Substitutions in a helical minibinder facing the aromatic surface of a Gemmiger winged helix-turn-helix domain

A tyrosine is the most distinctive residue of the site: a broad aromatic side chain on a helix of the target, a winged helix-turn-helix domain-containing protein from Gemmiger. A phenylalanine, an isoleucine and a leucine continue the nonpolar surface beside it, and a lysine supplies positive charge nearby. Structures and outcomes alike were computed, not measured: calculation alone decided whether a substitution was taken to raise, lower or preserve binding.

Target sequence: MTTTEYQLFITLLDHSGHICSRNFLLASAWHITVPIQTRTVDVHIAKLRKKLDLGPDDLKTVMGRGYALSG

Starting binder, the first parent sequence: MSEEEKERILEALAVVARYLKKGDLEEMYRRMAKYLKPSDLEAAKKVVAEEIEKSGGRPSPIAVMREIVKAIMALRAAQQ

Predicted starting complex, target first:
């Protein structure tokens, strides 16, 4: 799980300032085709926020679109 | 980069998140040293100093974390 948190953070950093869809994050950070779904992303975003002390202005949820790390 | 190494880097970034704005950089580096190999820690120290200078003493933790990751990745690429 921590390794997935790392890859999730790196993906968000690489696209900072841009919205990353849940599907894009699944493909980029999990790099697997297992039928685990979009709530896995939400759980890991929550863990990442807590681990790195990221507030709503730092790691934004964009309703209906996905997540964005501020630049 | 191994799974264990990725975990260690993330833990070091968590130290930055908690300690950067407290201003005690020596304590921050001491805690980061538990997770990072010496060369990575030295790269991180350089990043922190540069980000503090660029921000006039109020560095963004996200910017610091981003640049630390970039510096470590550059070290890995140079070793290949």
């Amino acid at each position: 799980m921590t390794t997935t948190e790392y890859q999730l953070f790196i993906t968000l950093l690489d696209h900072s300032g841009h919205i990353c869809s849940r599907n894009f994050l699944l493909a980029s950070a999990w790099h697997i085709t297992v039928p685990i779904q979009t709530r896995t992303v939400d759980v890991h975003i929550a863990k990442l926020r807590k681990k790195l002390d990221l507030g709503p202005d730092d790691l934004k949820t964009v309703m209906g679109r996905g997540y964005a790390l501020s630049g | 980069m191994s799974e264990e190494e990725k975990e260690r880097i993330l833990e070091a970034l968590a130290v930055v998140a908690r300690y950067l704005k407290k201003g005690d950089l020596e304590e921050m580096y001491r805690r980061m040293a538990k997770y990072l190999k010496p060369s990575d820690l030295e790269a991180a120290k350089k990043v922190v100093a540069e980000e503090i200078e660029k921000s006039g003493g109020r560095p963004s933790p996200i910017a610091v974390m981003r640049e630390i990751v970039k510096a470590i990745m550059a070290l890995r690429a140079a070793q290949q």

In the target's numbering, the tyrosine is Y6, its nonpolar neighbors are F9, I10 and L13, and the lysine is K51. The 80-residue binder met this surface with two of its helices. In helix 1, K6, I9 and L10 lay against Y6, L13 against F9, and A17 against L52, while E3 hydrogen-bonded to T3 and E11 formed a salt bridge with K51. In helix 4, I62 contacted L54, D58 and L69, M65 contacted F9 and L52, R66 contacted the target's L13, and V69 contacted I10.

Round 1 combined E3L, K6V, E7Y and I9M, all in helix 1. After E3L+K6V+E7Y+I9M, the binder is predicted to bind far more loosely, and the parent sequence was retained. In the parent, E3 hydrogen-bonded to T3, K6 lay against T3 and Y6, E7 grazed T2 and T3, and I9 covered Y6. The variant's placement was too uncertain for its new contacts to be read. Valine is shorter than lysine and may have covered Y6 less well, but four simultaneous changes cannot be separated.

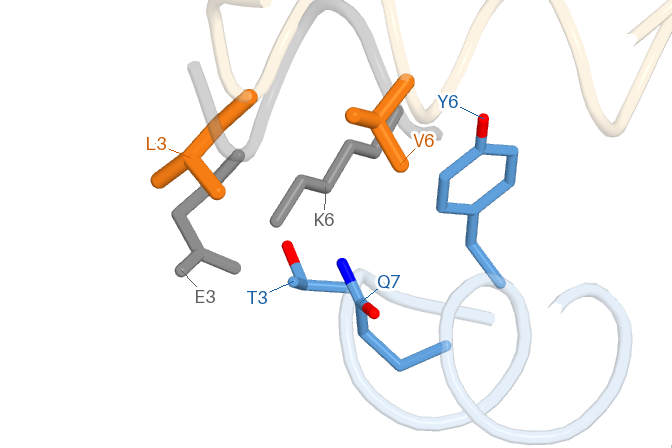
Close-up of K6V and E3L, with the old side chains in gray, the new ones in orange and target residues T3, Y6 and Q7 in blue. Each close-up shows one of several predicted models, with close polar atoms joined by dashes; the text counts only contacts that most of the models share.

Round 2 combined E7K and L10V in helix 1 with M65R and R66I in helix 4. Predicted binding strength for the E7K+L10V+M65R+R66I variant is far lower than for the running best, so none of the four was kept. L10 had contacted E5, Y6, K51 and L52, and M65 had lain against F9 and L52. Again the variant had no dependable placement. One likely contributor is M65R, which put a charge where a nonpolar side chain had faced nonpolar residues.

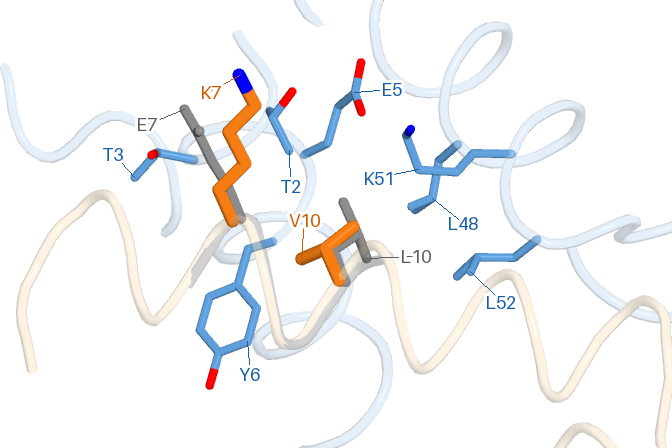
Close-up of L10V and E7K, the variant laid onto the earlier design's pose, with target residues T2, T3, E5, Y6, L48, K51 and L52.

Round 3 paired E11Y with L13F in helix 1. The E11Y+L13F variant was built from the running best. Toward the target, it is predicted to be the weaker binder, and it was set aside. F13 still lay against F9, but Y11 only grazed K51, and M65 lost its contact with L52. Tyrosine carries no negative charge to pair with K51, which may explain part of the decline.

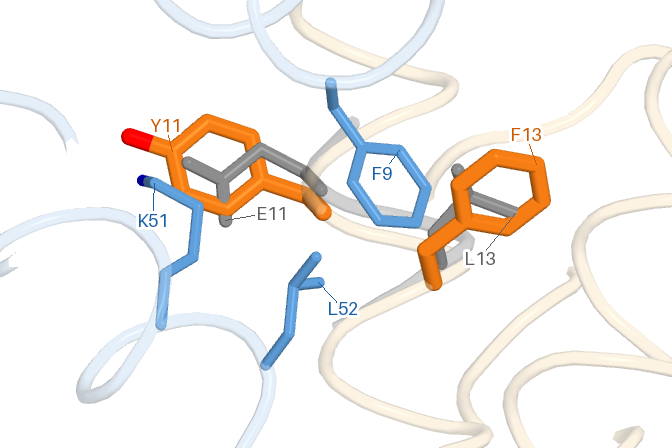
Close-up of L13F and E11Y, with target residues F9, K51 and L52.

Round 4 introduced E3R, E11V, L13Q and A14L, again in helix 1. Once E3R+E11V+L13Q+A14L is introduced, the predicted interaction between this binder and the target weakens greatly; the parent sequence stood. The residues replaced had supplied the T3 hydrogen bond, the K51 salt bridge, the F9 contact and a contact with K51, respectively. The variant's own contacts could not be assigned with confidence. L13Q probably hurt by setting a polar side chain against aromatic F9, though its share cannot be isolated.

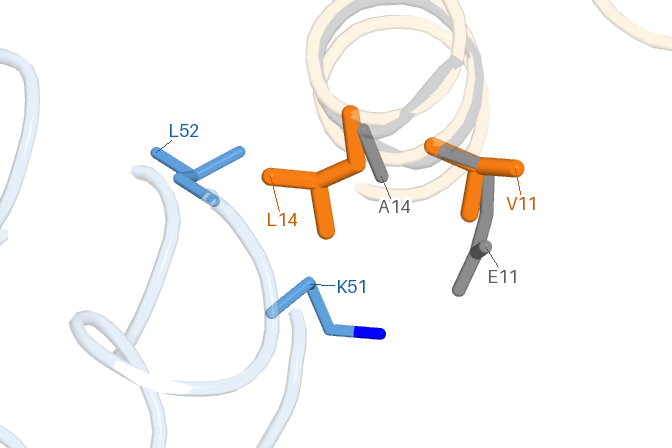
Close-up of A14L and E11V, the variant laid onto the earlier design's pose, with target residues K51 and L52.

Round 5 joined M1V, in the loop before helix 1, to A14I, in helix 1. Introduce M1V+A14I and what you get is a predicted decline in binding, so neither was adopted. M1 had only grazed Y6, and V1 lost even that. I14 touched both K51 and L52, yet L10 gave up its contacts with those two residues and E11 lost its salt bridge with K51. The bulkier isoleucine may have crowded its neighbors.

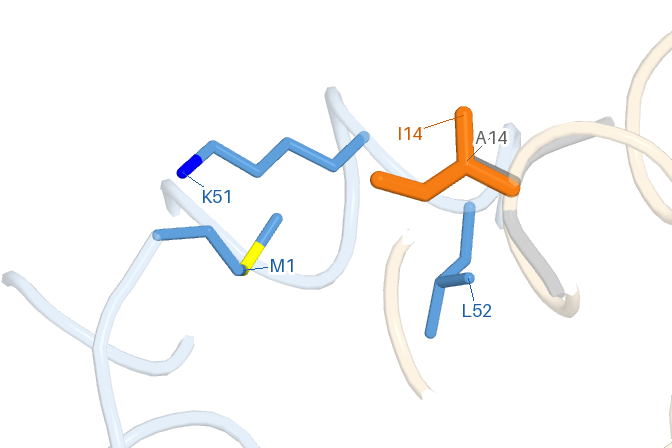
Close-up of A14I, with target residues M1, K51 and L52.

Round 6 paired K6M with A17K in helix 1. After K6M+A17K, the binder is predicted to bind more tightly, and both substitutions passed into the parent sequence. M6 kept the contacts with T3 and Y6. K17 kept L52 and added D53 and L54, a side-chain hydrogen bond to the D53 backbone and a salt bridge with D58. E7 now paired with K51 while lying near like-charged E5, and L10 reached F9. These gains came despite losing the E3–T3 hydrogen bond, the A14–K51 contact and the I62–L54 contact. The new positive charge opposite D58 plausibly helped, although K6M was not tested separately.

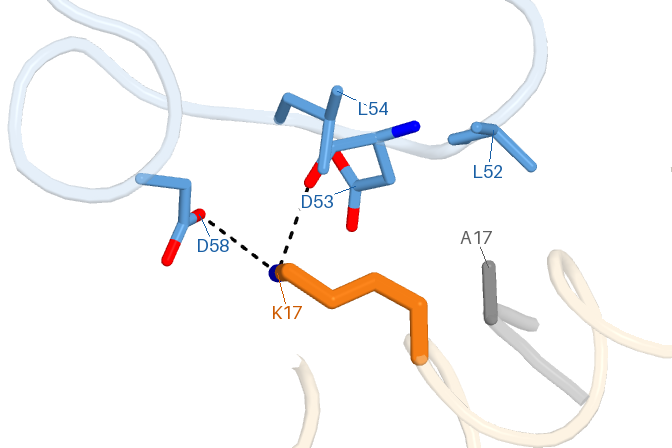
Close-up of A17K, with target residues L52, D53, L54 and D58.

Round 7 combined E7M in helix 1 with M65S in helix 4. Predicted binding strength for the E7M+M65S variant is far lower than for the running best, and the parent sequence did not change. E7 had rested on T2 and paired with K51; M65 had covered F9. No trustworthy placement emerged for the variant. Serine is small and polar, so it probably covered F9 poorly, though the share of E7M cannot be told apart.

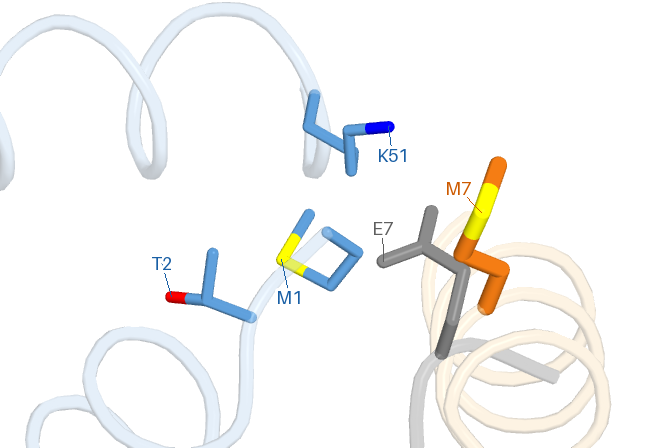
Close-up of E7M, with target residues M1, T2 and K51.

Round 8 brought E3Y and R66T, in helices 1 and 4. The E3Y+R66T variant was built from the running best. Toward the target, it is expected to be the weaker binder, and both substitutions were dropped. Y3 rested more fully on T3, and M1, I62 and M73 gained contacts with Y6, D58 and I10. T66 still touched the target's L13 but lost R66's hydrogen bond to S16, perhaps because threonine is much shorter than arginine. Contacts from E7 to T2, L10 to F9 and A14 to L52 also disappeared.

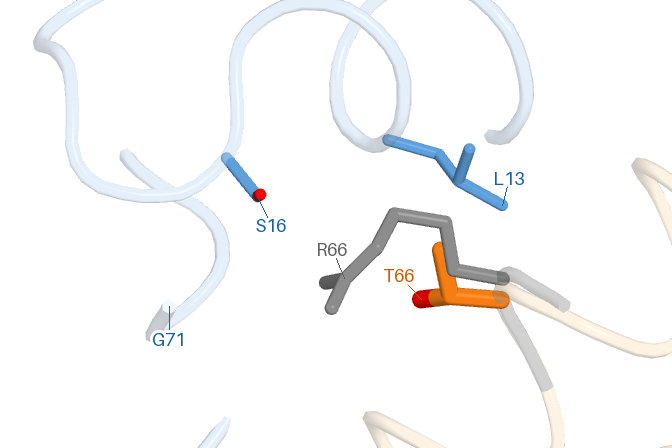
Close-up of R66T, with target residues L13, S16 and G71.

Round 9 tested K17R in helix 1 with I62L in helix 4. Once K17R+I62L is introduced, the modelled interaction between this binder and the target weakens greatly, and K17 and I62 remained. R17 preserved the hydrogen bond to the D53 backbone and the salt bridge with D58, but not the close contacts with L52, D53 and L54. L62 kept L69 and added F9. Elsewhere, E7 lost its salt bridge with K51. Matching the charge at position 17 was apparently not enough once its close contacts were lost.

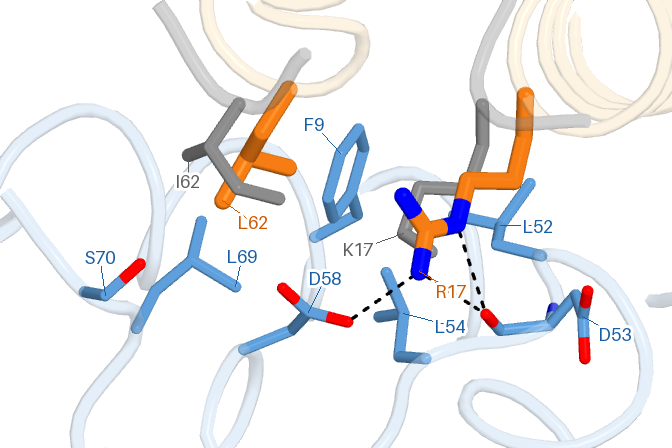
Close-up of K17R and I62L, with target residues F9, L52, D53, L54, D58, L69 and S70.

Round 10 combined A12V and V15I in helix 1 with S39D and K45R in helix 3. Introduce A12V+V15I+S39D+K45R and what you get is a predicted improvement in binding; all four were carried forward. None of these positions touched the target before or after. M1 gained a contact with Y6, whereas E7 lost its salt bridge with K51 and L10 its contact with F9. The contacts therefore do not explain the gain.

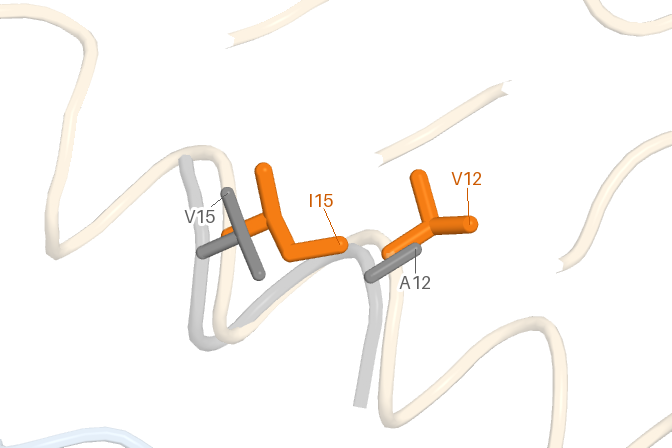
Close-up of A12V and V15I, with no target residue close enough to be drawn.

Round 11 joined E11Q in helix 1 to M65L in helix 4. After E11Q+M65L, the binder is predicted to bind far more loosely, so E11 and M65 stayed. L65 still covered F9, but Q11 had no lasting contact with the target. L10 exchanged Y6 for L52, and M6 lost T3. Glutamine is similar in size to glutamate but uncharged, so the lost salt bridge with K51 is a reasonable suspect.

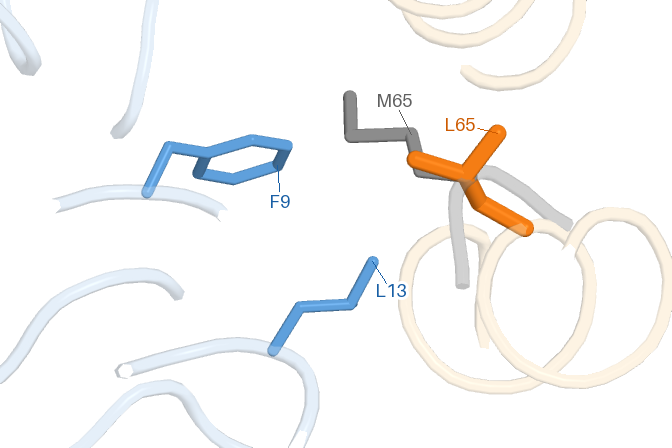
Close-up of M65L, with target residues F9 and L13.

Round 12 combined M6Q and A14G in helix 1 with E42K and A49D in helix 3. Predicted binding strength for the M6Q+A14G+E42K+A49D variant is about level with the running best, and the parent sequence was kept. Q6 retained Y6 but not T3, while E3 now rested on T3, L10 regained F9 and R18 hydrogen-bonded to the K50 backbone. G14 grazed K51 and L52 as A14 had; positions 42 and 49 stayed clear of the target. These small losses and gains may have offset one another.

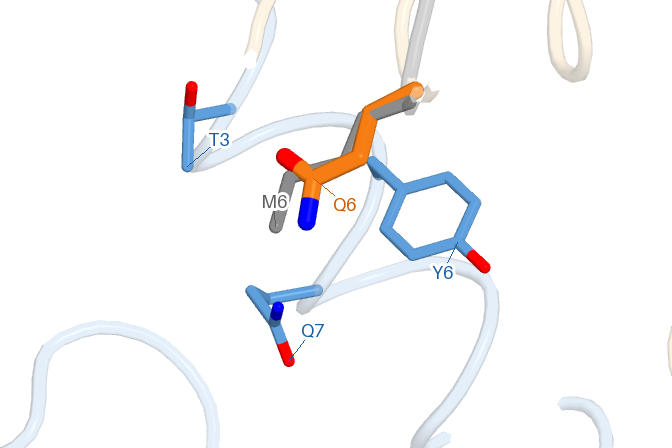
Close-up of M6Q, with target residues T3, Y6 and Q7.

Round 13 paired E3K with A14E in helix 1. The E3K+A14E variant was built from the running best. Toward the target, it is predicted to be much the weaker binder, and it was not adopted. K3 merely skimmed the target's M1 and T3, without E3's hydrogen bond to T3. E14 made the same slight contacts as A14, and K17 lost its close contact with D53. These modest shifts only partly account for so large a drop.

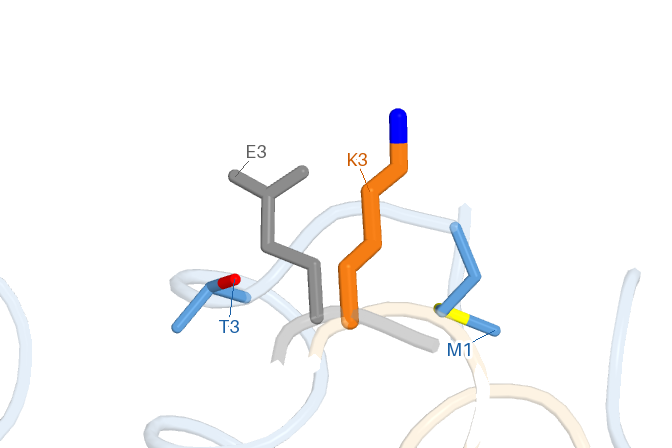
Close-up of E3K, with target residues M1 and T3.

Round 14 combined M1V in the leading loop with I62M in helix 4. Once M1V+I62M is introduced, the predicted interaction between this binder and the target weakens greatly, and the parent sequence was retained. V1 lost the contact with Y6, probably because it is smaller than methionine. M62 kept L69 and added F9, L54 and D58, and M65 gained L52, but R66 lost its hydrogen bond to S16. Extra contacts at position 62 did not rescue the pair.

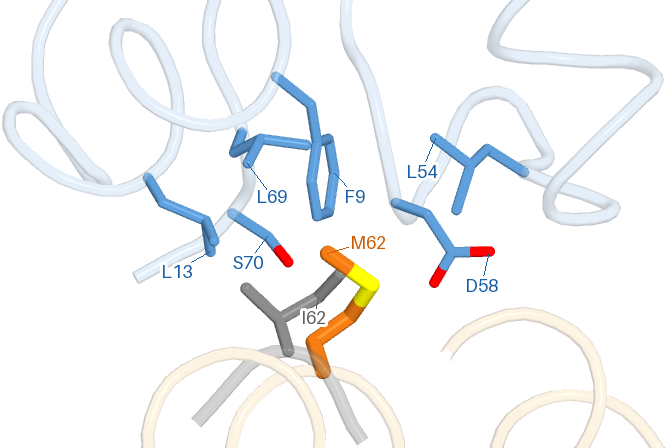
Close-up of I62M, with target residues F9, L13, L54, D58, L69 and S70.

Round 15 introduced E3S in helix 1 and R66P in helix 4. Introduce E3S+R66P and what you get is a large predicted decline in binding, so E3 and R66 were kept. They had supplied hydrogen bonds to T3 and S16, and R66 also lay against the target's L13. The variant's placement was too unsure to show what replaced them. Proline's side chain cannot form the hydrogen bond that R66 made, a likely part of the loss.

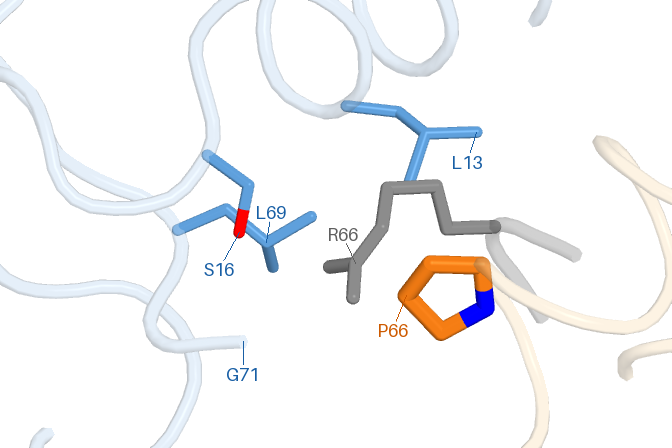
Close-up of R66P, with target residues L13, S16, L69 and G71.

Round 16 combined M6E with K17R, both in helix 1. After M6E+K17R, the binder is predicted to bind far more loosely, and neither substitution was accepted. E6 still touched Y6 and gained hydrogen bonds to T3 and Q7. R17 held the D58 salt bridge and hydrogen-bonded to the backbones of L52 and D53, but lost its contact with L54. Added polar contacts evidently did not compensate in the prediction; the missing nonpolar contact with L54 may be one reason.

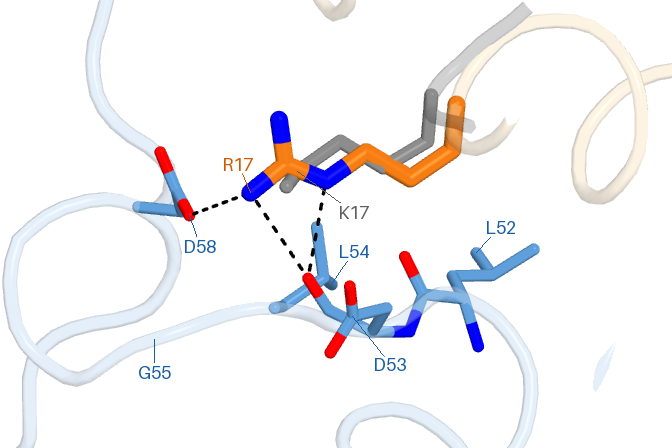
Close-up of K17R, with target residues L52, D53, L54, G55 and D58.

Round 17 paired V69A with M73R in helix 4. Predicted binding strength for the V69A+M73R variant is higher than for the running best, and both substitutions entered the parent sequence. A69 only skimmed I10 and the target's L13, where V69 had rested on I10. M73 had grazed Y6; R73 instead formed a salt bridge with D14. L10 also regained F9, and M65 reached the target's L13. The new opposite-charge pairing plausibly outweighed the smaller side chain at position 69, though the two changes were not separated.

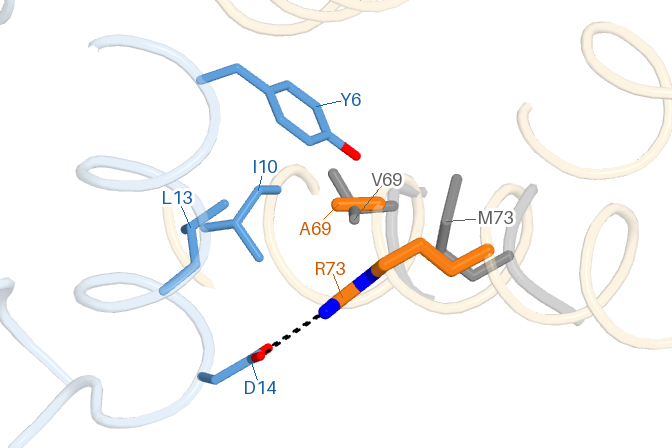
Close-up of V69A and M73R, with target residues Y6, I10, L13 and D14.

The overall best design was the product of round 17, carrying K6M, A12V, V15I, A17K, S39D, K45R, V69A and M73R. It is predicted to bind far more strongly than the starting binder.

Final binder: MSEEEMERILEVLAIVKRYLKKGDLEEMYRRMAKYLKPDDLEAARKVVAEEIEKSGGRPSPIAVMREIAKAIRALRAAQQ

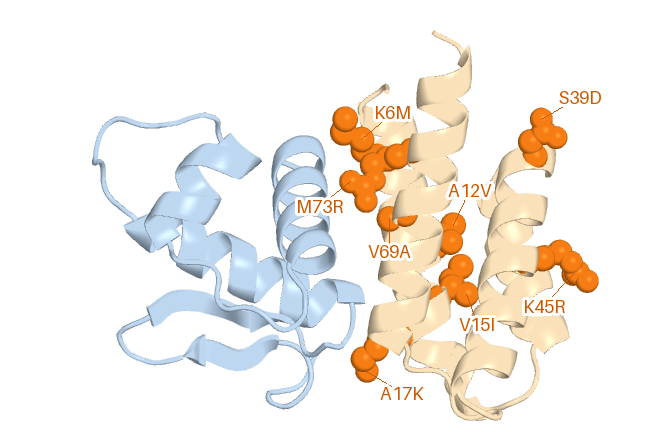
The whole final complex, with the target in pale blue, the binder in pale orange and the side chains that differ from the start as orange spheres.

For this target, the predictions favor a nonpolar stripe flanked by well-placed charges. Binder I9, L10, L13 and M65 cover Y6 and F9, and I62 meets L69; every replacement tried at these positions came in a weaker combination. Position 6 suits methionine, while glutamine was tolerated in a combination that held level. E11 should stay acidic opposite K51: tyrosine, valine and glutamine all accompanied losses. Lysine at 17 serves D58, the D53 backbone and L54 together, and arginine fared poorly in both pairings. R66 reaches S16, and R73 offers a positive charge to D14. Small residues look safest at position 14, since leucine, isoleucine and glutamate all appeared in weaker variants. E3 and E7 also seem worth keeping, though their contacts shifted between models. What to avoid is polar or charged side chains facing F9, loss of the charge facing K51, and proline at position 66 in helix 4. Because most substitutions were tested together, these remain preferences to test one at a time, and whether any of these designs binds in reality is unknown.